# Designing a minibinder against a DUF1843 protein

The target was a DUF1843 domain-containing protein from Methylobacteriaceae.

Target sequence: MRGYEGNAQVMADVATVIEQAQREGRDLATALRIARVTLAYVSGPEPEPDQARALEALDQQLRALSD

Starting binder sequence: SLEEYKRMFDEIFGNVSPENAVETEEGLKILVQRIYFETESKEVRKIALQALFLFAQLKVLLEELDDLEEIREVLEEFLPKIREKLEEIFEILQ

Predicted starting complex, target first:
């Protein structure tokens, strides 16, 4: 269960995934896609509010990079 | 429990072949997700997250591939990396 501490952990995990993908040579858009999928896997079918907010934020960033 | 995780792991890796690489990937993802949700260990959860990151990379890469042989080659490259993460988890849980 992720309470108050869980929101900070979700964002730390997302940042870690993005950094790792970029260290492996992925561009930002690909790194964000990987982070979005990773967060979906750890959130399950009914994300907690903090997880849902992070998923939406990633979706918004991905849409902003799409042209 | 560790005993259930090891049983699932042995069943999956006891049957690995080129013909069932996709089925093997799905089974391993389910196992890692189960560990991630069930564990009380922050260390184990972090390693499970690393394994789920490998699965996420795999999914994103495969979305750009439409050749079955290329798909199999990517799966065969990633499965040992995921196995390594599971072995790290089991070492901690012992």
């Amino acid at each position: 269960m992720r309470g108050y501490e869980g929101n900070a952990q979700v964002m730390a995990d997302v940042a870690t995934v993005i950094e790792q993908a970029q260290r492996e040579g992925r561009d930002l858009a690909t790194a964000l896609r990987i982070a979005r999928v990773t967060l979906a896997y750890v959130s399950g079918p009914e994300p907690e509010p903090d997880q849902a907010r992070a998923l939406e934020a990633l979706d918004q960033q991905l849409r902003a990079l799409s042209d | 429990s560790l005993e259930e995780y090891k049983r699932m792991f042995d069943e999956i890796f006891g049957n690995v072949s080129p013909e069932n690489a996709v089925e093997t990937e799905e089974g391993l993802k389910i196992l890692v997700q189960r560990i991630y949700f069930e564990t009380e260990s922050k260390e184990v959860r972090k390693i499970a997250l690393q394994a789920l990151f490998l699965f996420a990379q795999l999914k994103v890469l495969l979305e750009e591939l439409d050749d079955l042989e290329e798909i199999r080659e990517v799966l065969e490259e990633f499965l040992p990396k995921i196995r390594e993460k599971l072995e790290e988890i089991f070492e901690i849980l012992q």

All structures and effects on binding described here were predicted by a model, not measured at the bench.

## Around target V42 and D13

The first candidate, F37Y in binder helix 2, was predicted to be neutral. Phenylalanine had rested against target V42 and S43. Tyrosine kept the V42 contact and hydrogen-bonded to the target backbone from V42 to G44, without evident benefit. The starting sequence remained the working design.

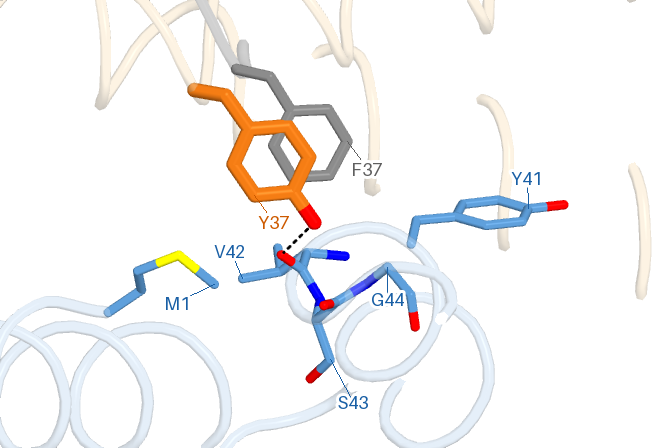
F37Y beside target V42, S43 and G44, with the old side chain gray, the new one orange and target residues blue. These views use one predicted model apiece and draw its polar contacts as dashes; the text goes by what most predictions agree on, which may be fewer bonds.

Together, F37I and L49K were predicted to boost binding, and both entered the working design. I37 lost steady contact with the target, and binder K59 drew away from target V37. In helix 3, however, K49 formed a salt bridge with target D13, where leucine had offered the acid only hydrocarbon. That charge pairing plausibly drove the gain, though this candidate alone could not separate the swaps.

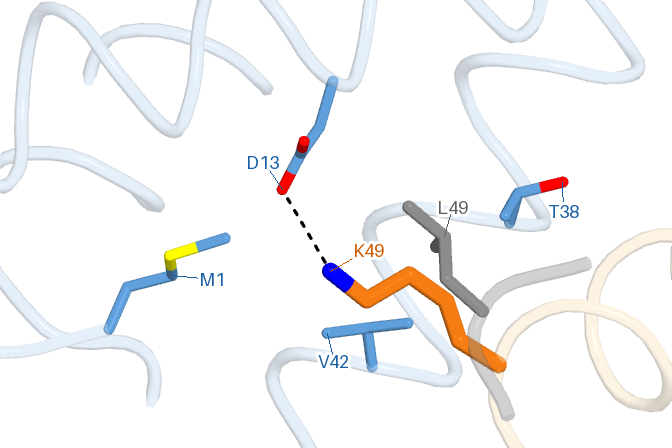
L49K near target D13, T38 and V42.

## Beside target R33 and I34

Q57I with V60R was predicted to be severely harmful and was dropped. Binder Q57 had lain against target I34, and V60 against target R33, I34 and V37. The candidate could not be placed reliably on the target. A bulky positive arginine beside target R33 may have caused crowding and repulsion, but either swap could have contributed.

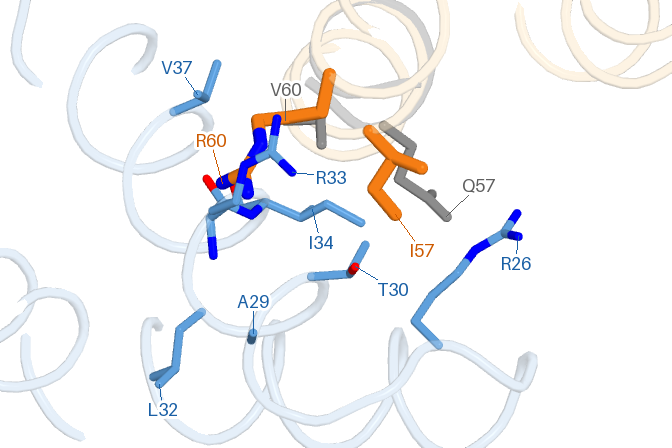
V60R and Q57I laid onto the earlier design's pose, near target R33, I34 and V37.

## The stretch from target Y41 to G44

I37F was predicted to be beneficial and was kept. Unlike isoleucine, the restored ring reached target V42, S43 and G44, although binder F55 eased off target Y41. A broad aromatic face apparently suited the end of this target helix. The working design now differed from the start only by L49K, confirming that the lysine was predicted to help on its own.

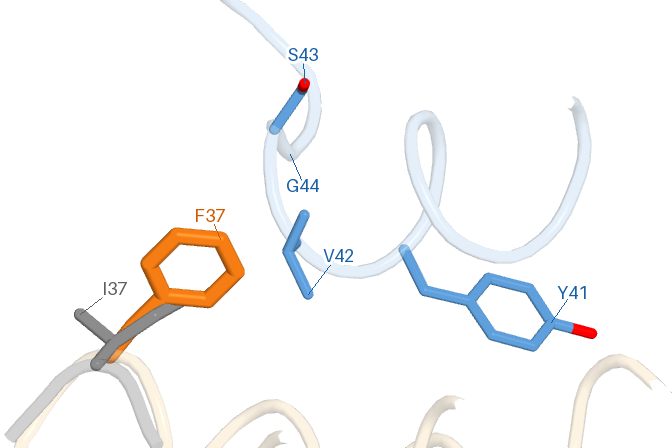
I37F beside target V42, S43 and G44.

Combining K29R with F37Y was predicted to be harmless, but neither swap was adopted. Arginine leaned on target Y41 as lysine had. Y37 exchanged the phenylalanine's packing for hydrogen bonds to the backbone of target Y41 and G44, seemingly an even trade.

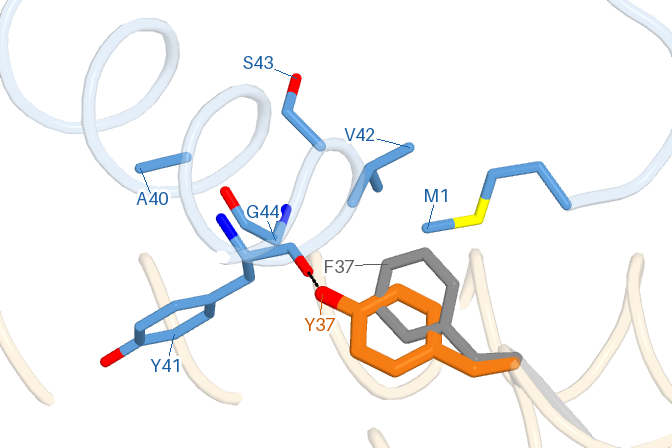
F37Y with target residues A40 through G44.

K29R alone was also predicted to be neutral, so K29 stayed. Both side chains lay against target Y41, and binder F55 regained contact with that ring. Either long, positively charged residue seemed adequate here.

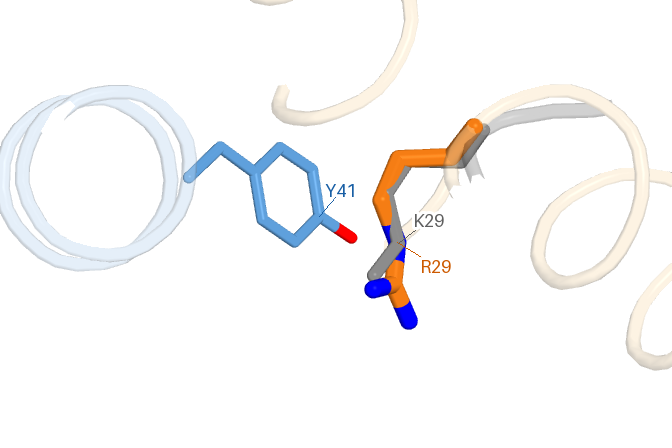
K29R next to target Y41.

## The target-facing side of binder helix 3

The candidate carrying E25I and F53P was predicted to bind about as well as the working design, which stood. Binder position 25 lost a faint contact with target Y41. F53 had covered target V17, Q20 and I34, whereas proline met only target T38. Proline also tends to disrupt helices, and the contacts did not explain why it was tolerated.

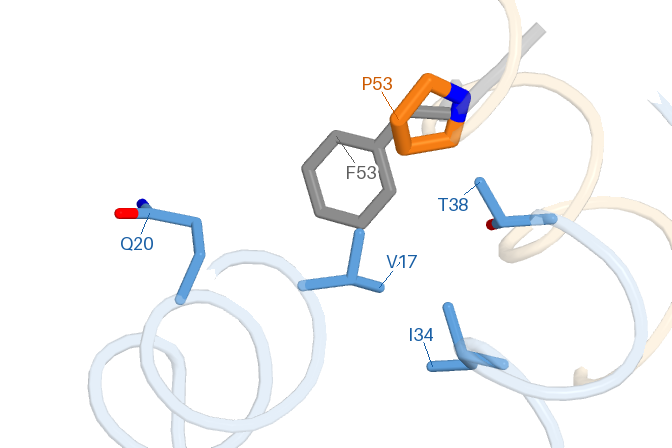
F53P among target V17, Q20, I34 and T38.

Q57H plus K59I was predicted to diminish binding and was set aside. Histidine kept glutamine's contact with target I34, reached target E24 and hydrogen-bonded to target R26. Binder position 59 only grazed the target before and after, while binder F37 lost target S43. The added contacts did not make a better design, and neither swap could be singled out.

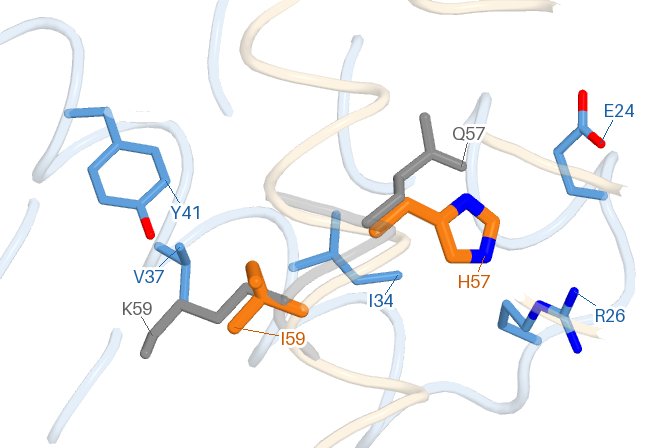
Q57H and K59I near target E24, R26, I34 and Y41.

With L52V, the binder was predicted to bind more weakly, so leucine stayed. L52 had pressed on target Y41; valine met target T38 and V42 instead, and binder A56 also lost Y41. The shorter side chain, branched close to the backbone, probably fitted this site or its own helix less well.

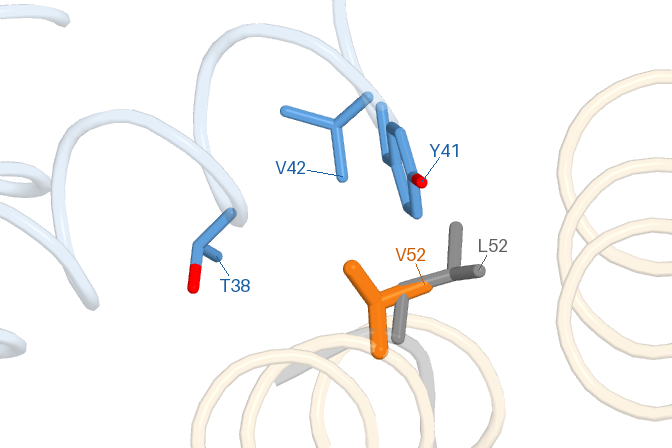
L52V beside target T38, Y41 and V42.

A56M was predicted to be strongly deleterious and was discarded. Alanine had nestled among target V37, T38 and Y41, and with methionine no dependable arrangement of the complex emerged. The helices likely approached too closely here to admit much more than a methyl group.

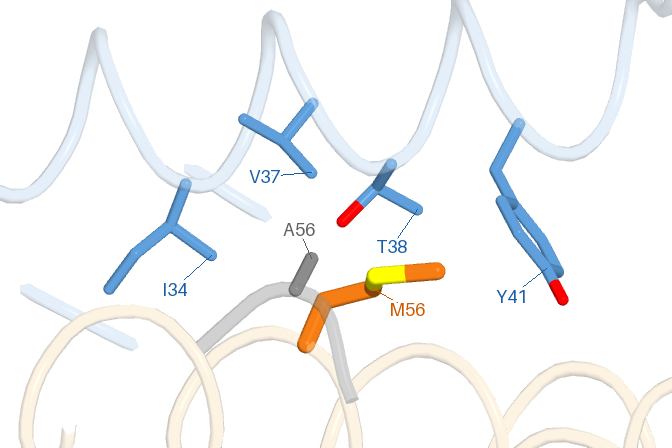
A56M among target I34, V37, T38 and Y41.

K49R was predicted to be harmful, and lysine was retained. Arginine preserved the charge but lay against target V42 and made no salt bridge to target D13. Positive charge evidently helped only when the side chain placed it beside the acid.

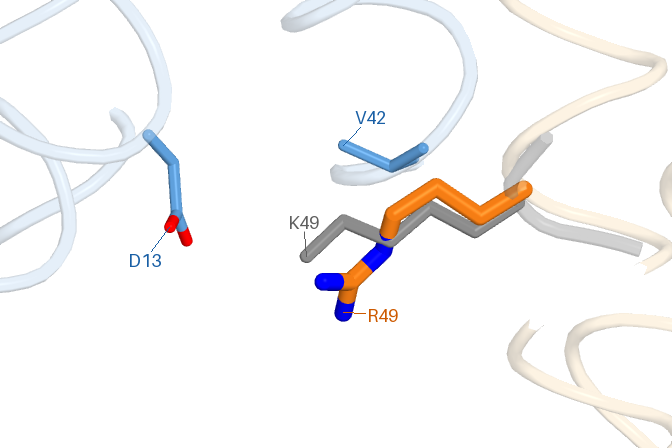
K49R with target D13 and V42.

Pairing F55V with E77Q was predicted to be neutral and left the working design unchanged. Valine settled against target Y41, which phenylalanine had only brushed. Position 77, in binder helix 4, stayed at the fringe of target R26. Both positions looked peripheral.

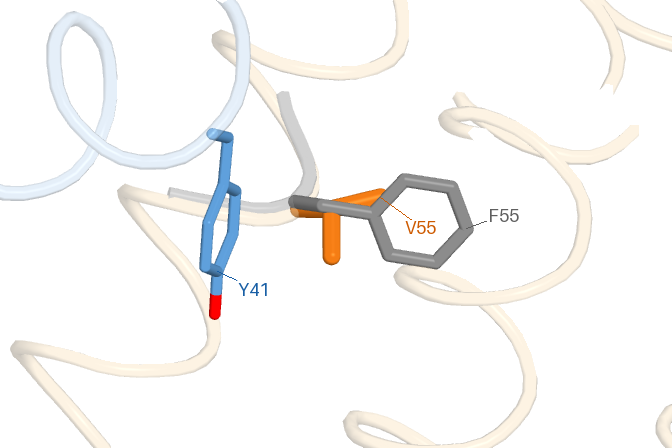
F55V next to target Y41.

A56T was predicted to diminish binding sharply and was rejected. Threonine kept alanine's contacts with target V37 and T38, added target I34 and hydrogen-bonded to T38. However, it lost target Y41, and binder F37 lost target S43. As with methionine, extra bulk seemed to disturb a close fit, and a new hydrogen bond did not compensate.

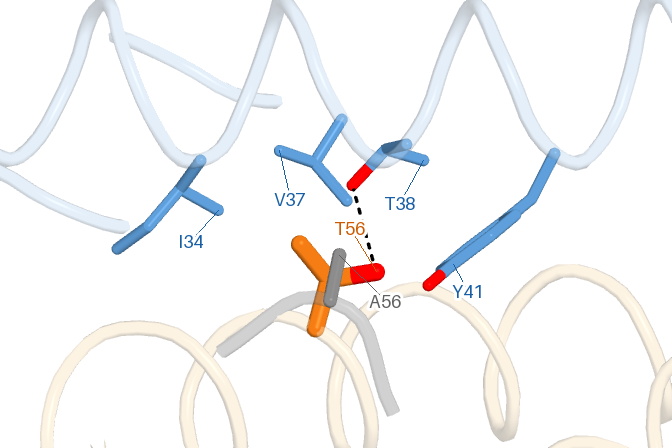
A56T among target I34, V37, T38 and Y41.

## Target Y41 and the patch around V17

Q33G was predicted to be highly deleterious, so glutamine stayed. Its hydrogen bond to the backbone of target Y41 vanished with nothing in its place. Binder F37 also lost target S43, and binder A56 lost Y41. Glycine may have both left a gap and loosened helix 2.

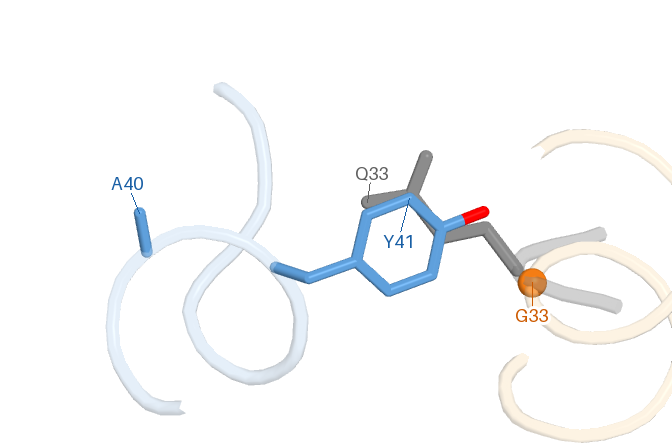
Q33G beside target A40 and Y41.

The candidate with L52F and F53I was predicted to bind far more weakly and went no further. F52 added target V42 to leucine's contact with target Y41, while I53 held target V17 but gave up Q20 and I34. Binder F37 lost target V42 and S43. Crowding by the new ring was a plausible cause, since proline had shed similar contacts at position 53 without a penalty, but neither swap was tried alone.

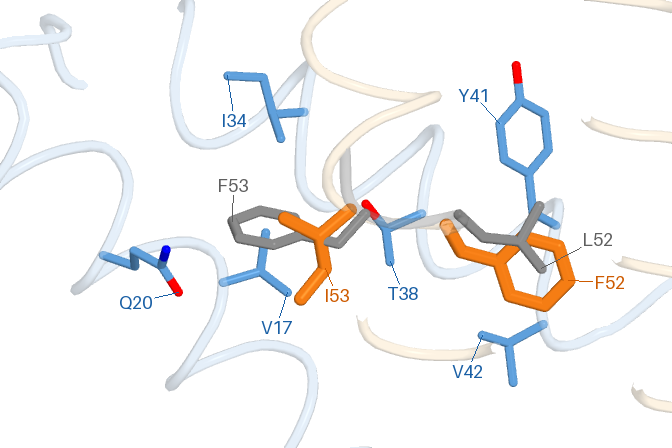
F53I and L52F near target V17, Q20, I34, Y41 and V42.

F53Y with F55L was predicted to be helpful, and both swaps joined the working design. Tyrosine preserved the ring's contacts with target V17, Q20 and I34 and added a hydrogen bond to target E24. The backbone of binder V60 gained one to target R33. L55, like F55, only skimmed target Y41. A hydroxyl reaching the polar edge of a hydrophobic patch was the likelier explanation, although the gain belonged to the pair.

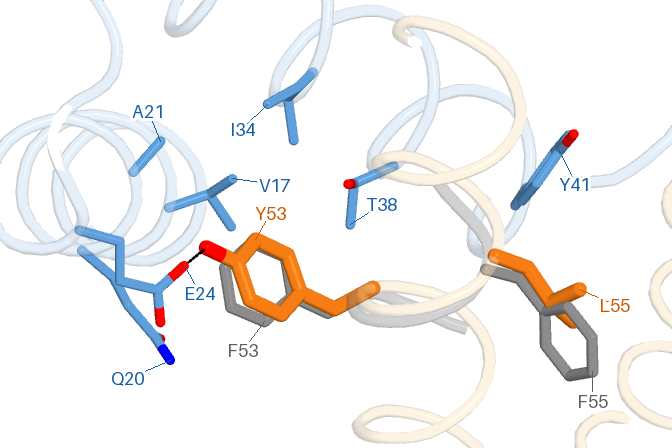
F53Y and F55L near target V17, Q20, E24, I34 and Y41.

## The charges around target R33

Together, V60E and E64Q were predicted to be deleterious and were not kept. E60 retained valine's packing against target R33 and I34 and formed a salt bridge with R33. Meanwhile, binder positions 63 and 64 both lost their salt bridges to that arginine. Moving the acid into a more hydrophobic spot apparently did not replace the original arrangement.

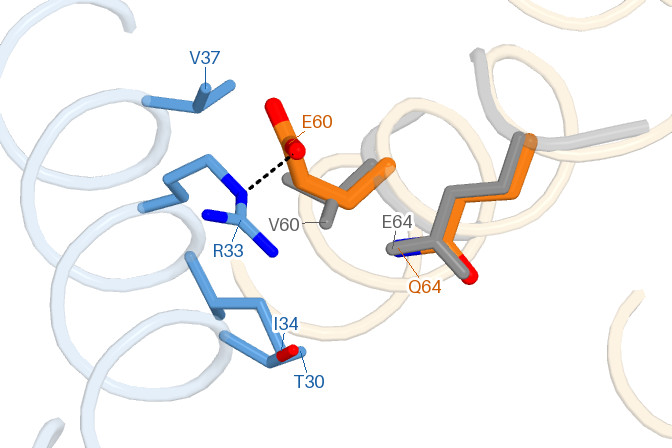
V60E and E64Q beside target T30, R33, I34 and V37.

## Packing against target Y41 and V42

Q33V was predicted to be harmless, though the working design kept glutamine. Valine replaced the hydrogen bond to the backbone of target Y41 with nonpolar contact against the same residue. Set beside the glycine result, this suggested that having a side chain here mattered more than that particular bond.

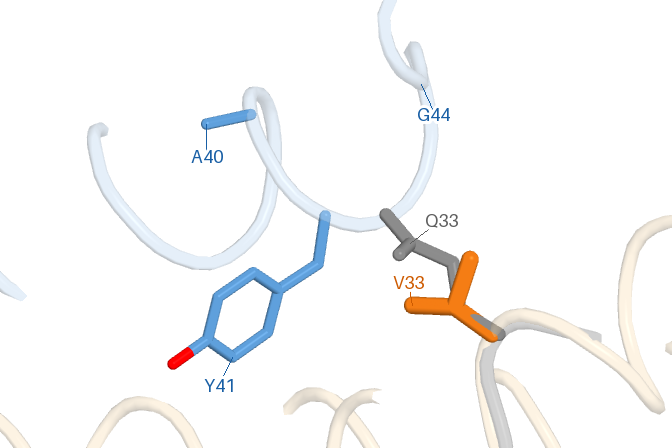
Q33V near target A40, Y41 and G44.

E40Y with L52M was predicted to be neutral and was not carried forward. Binder position 40, in a loop, had no lasting target contact with either residue. Methionine kept leucine's contact with target Y41 and added target V42, while binder F37 lost V42 and binder A56 lost Y41. Its flexible chain may have fitted where valine had not.

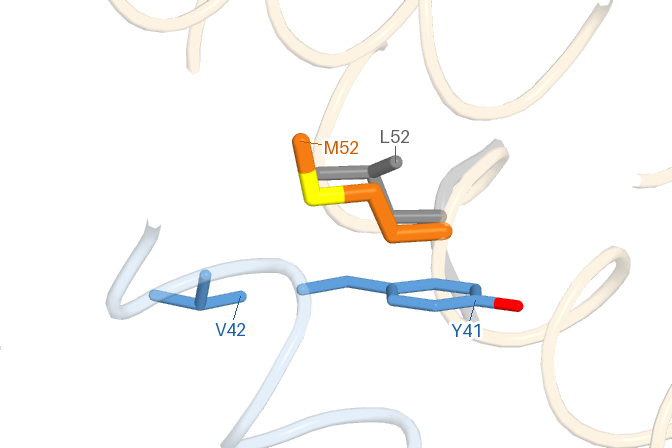
L52M beside target Y41 and V42.

## What this target wants from a binder

The best design carried L49K, F53Y and F55L. It was predicted to bind far more tightly than the start, with a confidently modelled interface.

Final binder sequence: SLEEYKRMFDEIFGNVSPENAVETEEGLKILVQRIYFETESKEVRKIAKQALYLLAQLKVLLEELDDLEEIREVLEEFLPKIREKLEEIFEILQ

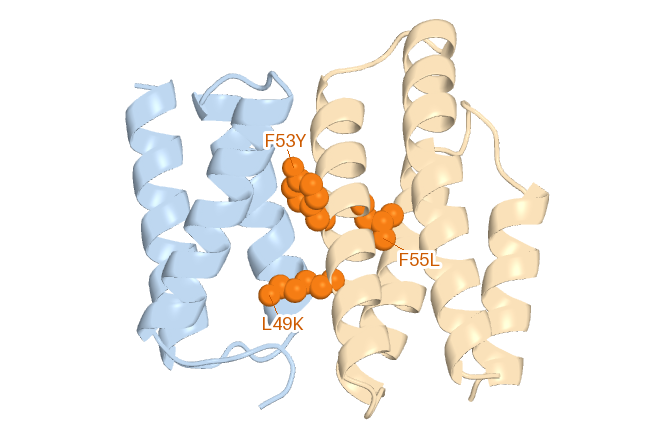
The whole final complex, with the target pale blue, the binder pale orange and side chains that differ from the start as orange spheres.

Along binder helix 3, the predictions favored lysine at 49 to pair with target D13, leucine or perhaps methionine at 52 against target Y41, and a small alanine at 56 among target V37, T38 and Y41. Tyrosine at 53, adopted alongside L55, covered target V17, Q20 and I34 and reached E24, although proline's tolerance left the need for a ring uncertain. Near target R33 and I34, the predictions favored keeping binder Q57, V60 and the acidic pair E63 and E64, on the evidence of paired swaps only.

In binder helix 2, they favored an aromatic ring at 37 beside target V42 to G44, and glutamine or valine at 33 against target Y41. Binder positions 25, 29, 40, 55 and 77 tolerated the changes tried.

The predictions argued against enlarging binder A56, and against glycine at 33, isoleucine at 37, arginine at 49 and valine at 52. Candidates with a charge at 60 or phenylalanine at 52 also fared poorly, though each carried a second swap. Extra hydrogen bonds were no guarantee of tighter predicted binding, and seemed most useful when the existing close fit was preserved.